Designing a minibinder against a Rieske domain-containing protein

The target is a tetrapod Rieske domain-containing protein, possibly just one domain of it: MKLKVLPILSAGSCKFLENWLTLAFLSFNMNSSVLQEHPASGSQNMGQTRSKPEEEDDSAVLVAQEEDFKESKRVRARVNDREVVIFYHDGKYNALDLRCYHAGGPLHLGEIEDIGGQTCVICPWHKYKIALATGEGLYEGSDPQDPKETMWFSKGVKQRIHKVMVRNGGVYVKLSDTRIQCESDYYTSKTFDEDNNMLGS

The starting binder has 86 residues and three helices: SMSPAQLRRMAREMKGALNMLRNMIENLRRHFGADNPELQRIHRELLRIMRHLARMPVTYDNLKEVLIDIKQLYDMVMSYAERPSQ

Structure prediction before any mutation:
């Protein structure tokens, strides 16, 4: 169910942009690639440092008990001055930066959906979909090769994820290495609080 | 693979596409009001992408990232324009 493009949007401009996007995606070999490229965007080293068993990591911080997830399925925590949210879904714990990479929306208030075999949180502000296991930003858009169809696109890793460990009923979080930048860092730092919002930079 | 000249041509095309999107977004804001919160967020995203493209090195990987951002911005604009029963 779709309304036609409003008259204030030139149909010629829309068609030109659609055609240009198709050609540009071909130039970068990106047609129909979202579900083929989403696995393990851990090239940013977020929550993937495990040279040995996880049970002996002193840098992990106790943030909750397993019982705390019985009702809400999610817990907010501050770990070393960083706000995170931990989700429990389908027997798995996932920790992410609390503020959405796009505009700082509160992910702990987001709904959980399964999208293409991936569990995602949906930011309540602009409905950005973030894969819990990888931090990939997903969005549904028109297929450049067949505009009548939709497909899921990955923007790569956008939301920092952190490692979660469970020990003796306790839920621990180890923050990922912040030397590798991630877009969600902007909304969890004092830099966001101190800077102009977008246009004053 | 793309040559440096092809990459610079693509960057110019991306600037053109963003200018077209700018005009579309400004027309939506003029029609629905500049204070419309969703259109303000769409407008901020446009400006972010334009600033990013203007400051980044022109490389294959950088332009690939911008392309995805332009696609998402286009989809945001079209989704707003295609809202059901509005």
């Amino acid at each position: 169910m779709k309304l036609k493009v409003l008259p204030i949007l030139s149909a010629g401009s829309c068609k030109f942009l659609e055609n240009w996007l198709t050609l540009a995606f071909l130039s970068f070999n990106m047609n129909s690639s979202v579900l083929q490229e989403h696995p393990a965007s851990g090239s940013q080293n977020m929550g993937q440092t495990r040279s040995k068993p996880e049970e002996e990591d002193d840098s992990a911080v106790l943030v909750a008990q397993e019982e705390d997830f019985k009702e809400s399925k999610r817990v907010r925590a501050r770990v070393n001055d960083r706000e995170v949210v931990i989700f429990y879904h389908d027997g798995k714990y996932n920790a992410l930066d609390l503020r959405c990479y796009h505009a700082g929306g509160p992910l702990h208030l987001g709904e959980i959906e399964d999208i293409g075999g991936q569990t995602c949180v949906i930011c309540p502000w602009h409905k950005y979909k973030i894969a819990l296991a990888t931090g990939e930003g997903l969005y549904e858009g028109s297929d450049p090769q067949d505009p009548k169809e939709t497909m899921w696109f990955s923007k790569g890793v956008k939301q920092r994820i952190h490692k979660v460990m469970v020990r003796n009923g306790g839920v621990y979080v180890k923050l990922s290495d912040t030397r590798i930048q991630c877009e969600s860092d902007y909304y969890t730092s004092k830099t966001f609080d101190e800077d102009n919002n977008m246009l004053g930079s | 693979s793309m040559s440096p000249a092809q990459l610079r041509r693509m960057a110019r095309e991306m600037k053109g596409a963003l200018n077209m999107l700018r005009n579309m977004i400004e027309n939506l804001r003029r029609h629905f009001g500049a204070d419309n919160p969703e259109l303000q967020r769409i407008h901020r995203e446009l400006l972010r992408i334009m600033r990013h493209l203007a400051r980044m090195p022109v490389t294959y990987d950088n332009l690939k990232e911008v392309l995805i951002d332009i696609k998402q911005l286009y989809d945001m604009v079209m989704s707003y324009a295609e809202r059901p029963s509005q």

The site centres on a largely hydrophobic helical stretch of the target, including Leu17, Trp20, Leu21, Phe25 and Phe28, which binder helices 1 and 3 lie against. All structures and outcomes here are computed predictions, untested by experiment. Each mutant is built on the best design so far, called the reference, and compared with it. Replacements are always in the binder.

Problem: Is H43R/K71V/A81S an upgrade?

Solution: No, a predicted downgrade. Val71 keeps the lysine's contact with target Phe25 but loses Leu21, position 81 moves from target Leu9 to Leu6, and position 43 stays unengaged. The binder shifts, and its Tyr74 loses a hydrogen bond to the target's Cys14 backbone. No single replacement can be blamed.

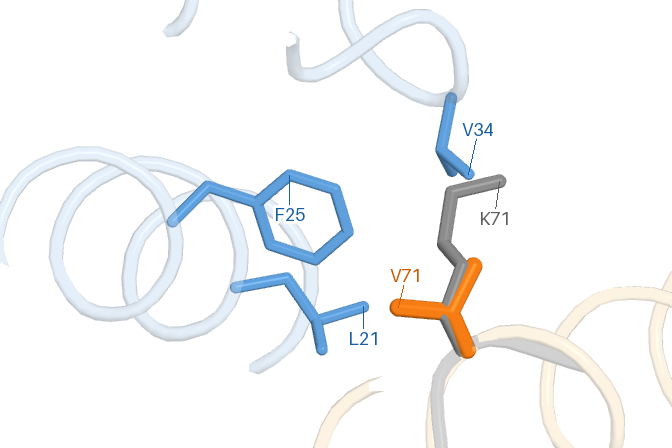
K71V near target Leu21, Phe25 and Val34, with the old binder overlaid on the new pose (old side chain gray, new orange, target blue). The close-ups each come from a single predicted structure, whose polar contacts are dashed; some don't hold up in repeat predictions, and the text doesn't count them.

Problem: Does K15Q/M20V/H43R do anything to binding at all?

Solution: Yes, it strengthens predicted binding and becomes the reference. Lys15 had no stable partner, whereas Gln15 touches target Val61 and hydrogen-bonds to Asn80. Val20 keeps the methionine's contacts and adds target Leu62, while Arg43 only grazes the surface. The repositioned helix 1 engages a second patch, which may explain the gain.

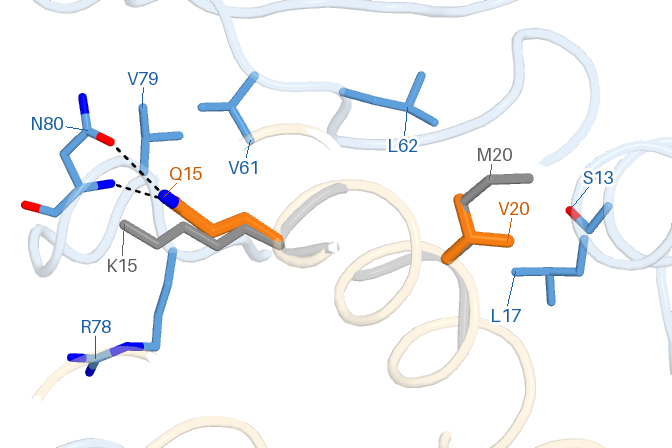
M20V and K15Q near target Leu17, Val61, Leu62 and Asn80, with the old binder overlaid.

Problem: Determine whether R51K retains, exceeds or falls short of the reference's binding.

Solution: It retains it in the prediction and is not adopted. Lys51 loses the arginine's contact with target Phe192, which apparently contributes little here.

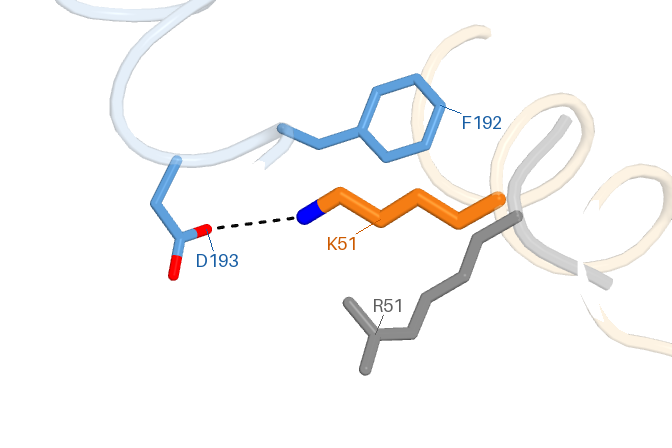
R51K near target Phe192 and Asp193.

Problem: The budget covers only mutants that improve binding. Does R22K/M24T/M50Y/Y74K qualify?

Solution: It doesn't; predicted binding drops sharply. Position 22 loses its salt bridge to target Glu83, the shorter Thr24 loses target Ser13 and Leu17, and position 50 leaves target Arg78. Lys74 forms a salt bridge with target Glu18 in place of the tyrosine's hydrogen bond, but the binder moves and loses contacts at the second patch.

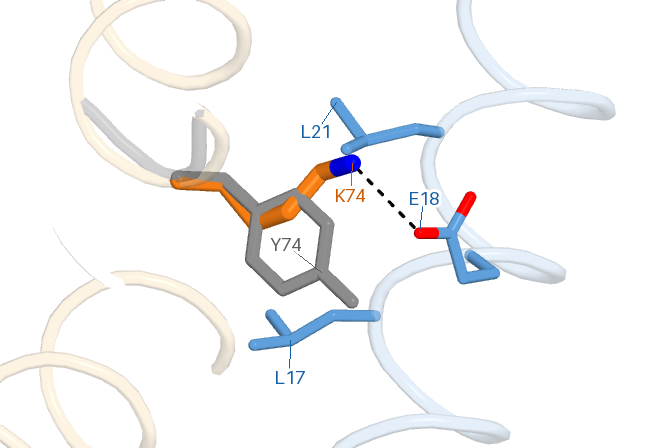
Y74K near target Leu17, Glu18 and Leu21, with the old binder overlaid.

Problem: Does R9S/A17K/L21I/R51K improve complementarity at the interface?

Solution: No, modelled binding worsens greatly. Ala17 rests against target Trp20, while Lys17 also meets target Phe16 and Leu17. Ile21 still touches target Leu17, and Ser9 and Lys51 lack lasting contacts. A long, charged side chain in this hydrophobic spot may cause the accompanying change of pose, though it is not tested alone.

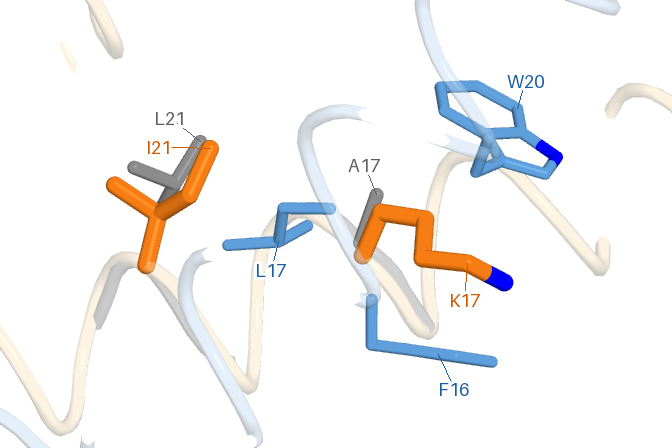
A17K and L21I near target Phe16, Leu17 and Trp20, with the old binder overlaid.

Problem: How does K71V alone change affinity for the target?

Solution: It raises predicted affinity and is carried forward. Valine gives up target Leu21 but keeps Phe25, whose ring plausibly prefers a compact nonpolar neighbour to lysine. The first mutant also contained K71V, so its setback probably reflects the other replacements or the different background.

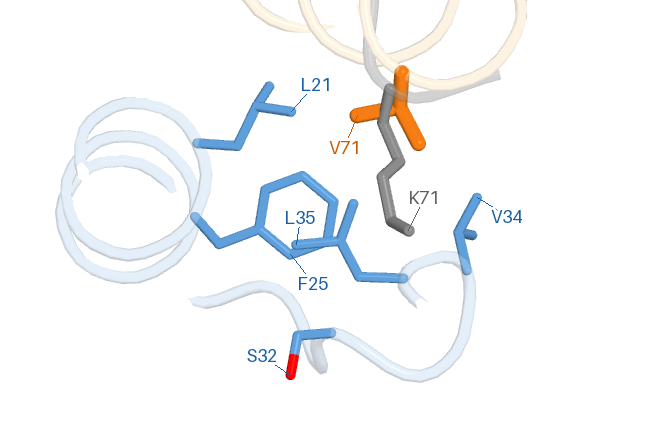
K71V near target Leu21, Phe25 and Val34.

Problem: Is L63R an upgrade?

Solution: No, more of a predicted sidegrade, so Leu63 stays. Both side chains lie against target Phe28, and arginine's aliphatic stem may stand in for leucine.

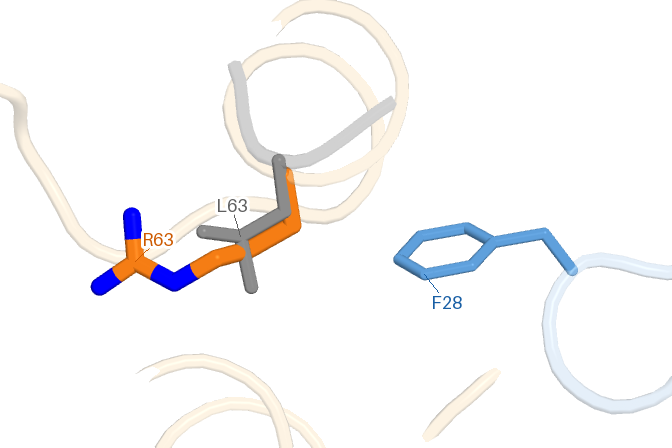
L63R beside target Phe28.

Problem: Does G16E do anything to binding at all?

Solution: Yes, it greatly weakens computed binding. Gly16 just brushes target Val61 and Leu62, while Glu16 finds no stable partner. The binder is displaced, and its Arg12 loses target Asp58, Ser59 and Val61. Glycine probably permits a close approach that glutamate prevents.

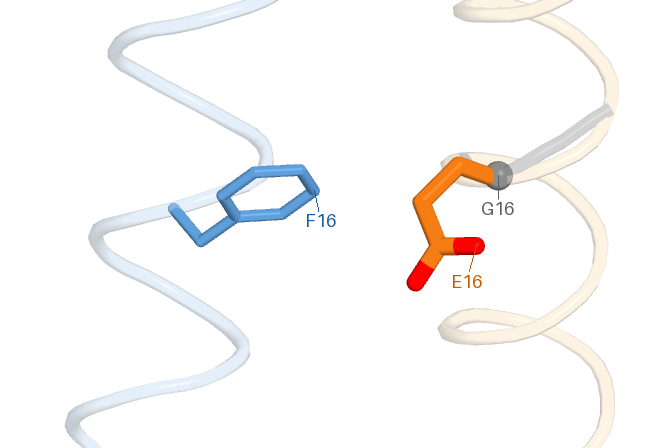
G16E near target Phe16, with the old binder overlaid.

Problem: Determine whether L28Q/H31Q/R43N/A54E retains, exceeds or falls short of the reference's binding.

Solution: It is predicted to exceed it and becomes the reference. Asn43 gives up a hydrogen bond to target Asn196 but removes a positive charge near target Arg76. Glu54 forms a salt bridge with target Arg78, which alanine scarcely reached. Gln28 and Gln31 preserve contacts with target Leu9 and Ile8, respectively. Better charge matching is a plausible reason, although the credit belongs to the group.

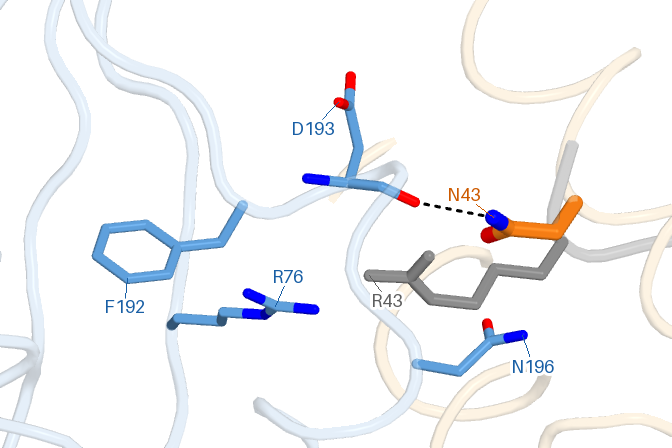
R43N near target Arg76, Phe192, Asp193 and Asn196.

Problem: Only mutants that improve binding are worth the expense. Does Q31L/L47E/Y60F qualify?

Solution: It doesn't; expected binding goes down. Phe60 still touches target Phe28 but lacks the hydroxyl that bonded to its backbone. Leu31 loses target Ile8, and position 47 has no firm contact before or after. Either loss could matter.

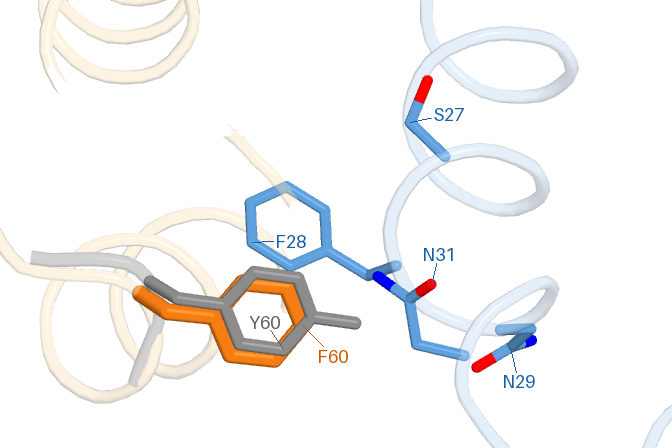
Y60F near target Ser27, Phe28 and Asn29.

Problem: Does E26D/Y74H/D75S improve complementarity with the target?

Solution: No, predicted binding is far worse. The shorter Asp26 loses the salt bridge to target Arg76 and the contact with Leu199. His74 keeps the tyrosine's neighbours but not its hydrogen bond to target Glu18, and position 75 remains unengaged. The two lost polar links may explain why the binder settles differently.

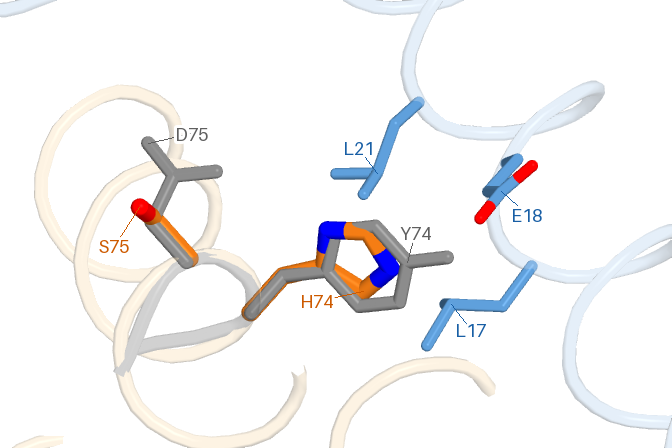
Y74H and D75S near target Leu17, Glu18 and Leu21, with the old binder overlaid.

Problem: How does R12M/R51E/K64L/L67F change affinity?

Solution: It lowers predicted affinity steeply. Arg12 spans target Asp58 to Val61 and makes a backbone hydrogen bond, whereas Met12 touches only target Ser59. Glu51 forfeits a salt bridge to target Asp193. Leu64 and Phe67 both lose target Met30, although the ring gains target Leu21. The damage may have several sources.

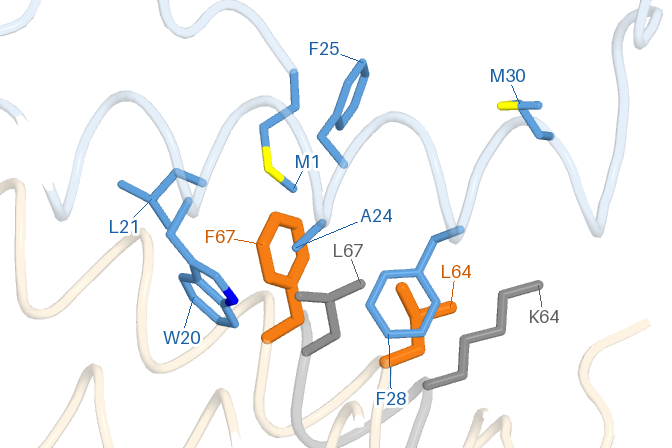
L67F and K64L near target Trp20, Phe25, Phe28 and Met30.

Problem: Is I68M an upgrade?

Solution: Yes, a predicted upgrade, and it joins the reference. Both side chains touch target Met30, so the local contacts do not explain the gain. Elsewhere, binder Met50 gains target Phe192, and binder Gln15 trades some packing for a hydrogen bond to target Asn80.

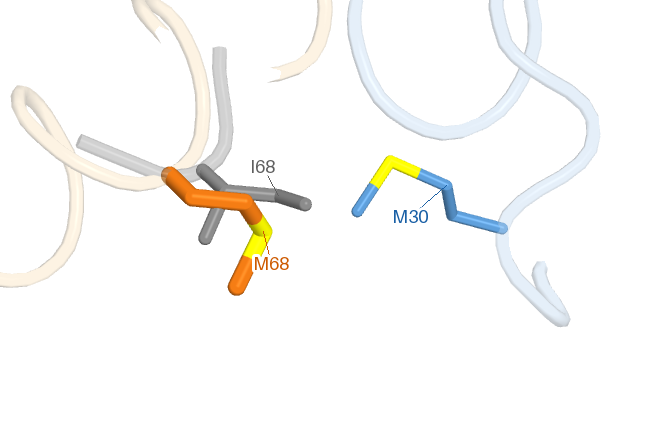
I68M beside target Met30.

Problem: Does Y74F do anything to binding at all?

Solution: Yes, it weakens modelled binding severely. The ring still meets target Leu17, Glu18 and Leu21, but the hydrogen bond to Glu18 is gone. The binder moves, and its Gln15 loses its bonds to target Asn80. Since only a hydroxyl is removed, that group probably helps anchor the whole pose.

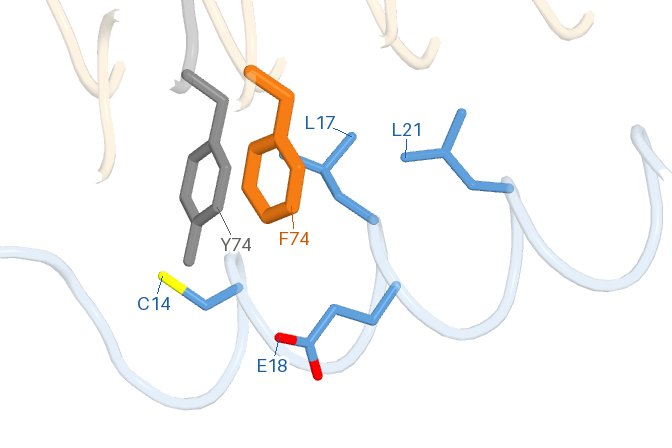
Y74F near target Cys14, Leu17, Glu18 and Leu21.

Problem: Determine whether R22E retains, exceeds or falls short of the reference's binding.

Solution: It falls short in the prediction. Arg22 forms a salt bridge with target Glu83 despite lying near the positive target Arg76. Glu22 loses that bridge and hardly reaches Arg76, suggesting that the bridge is worth more than relief from repulsion.

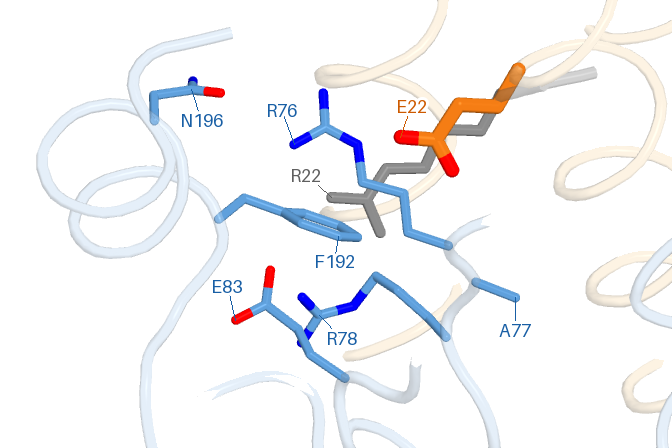
R22E near target Arg76, Arg78 and Glu83.

The best design carries K15Q/M20V/L28Q/H31Q/H43N/A54E/I68M/K71V and is predicted to bind far better than the start: SMSPAQLRRMAREMQGALNVLRNMIENQRRQFGADNPELQRINRELLRIMRHLERMPVTYDNLKEVLMDIVQLYDMVMSYAERPSQ

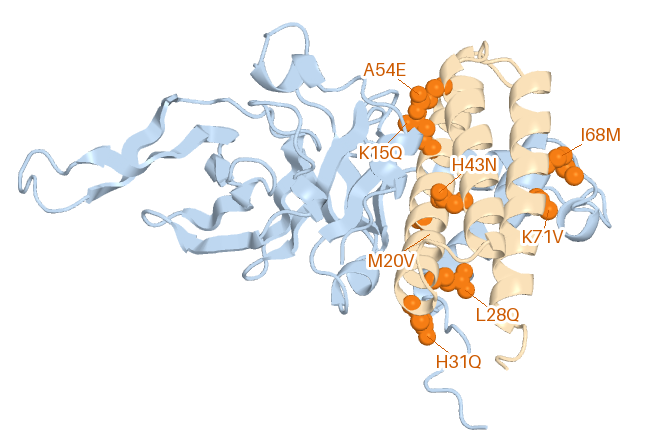
The final complex, with the target pale blue, the binder pale orange and side chains that differ from the start as orange spheres.

The predictions favor a binder that covers the target's hydrophobic helix with nonpolar side chains, such as Met14, Ala17, Val20, Leu67 and Val71, and sets Met68 against target Met30. Single replacements support valine at 71, methionine at 68 and especially tyrosine at 74, whose hydroxyl reaches target Glu18. Binder Tyr60 may act similarly at the target's Phe28 backbone, while position 63 tolerates arginine.

On the neighbouring strands and loops, they favor matched polar partners: binder Arg12, Gln15, Arg22, Glu26 and Glu54 meet the target's Asp58 backbone, Asn80, Glu83, Arg76 and Arg78, respectively. Most of that evidence comes from grouped replacements. The predictions argue against glutamate at binder positions 16 and 22, against losing the Tyr74 hydroxyl and, less certainly, against lysine at 17 or shorter side chains at 24 and 26.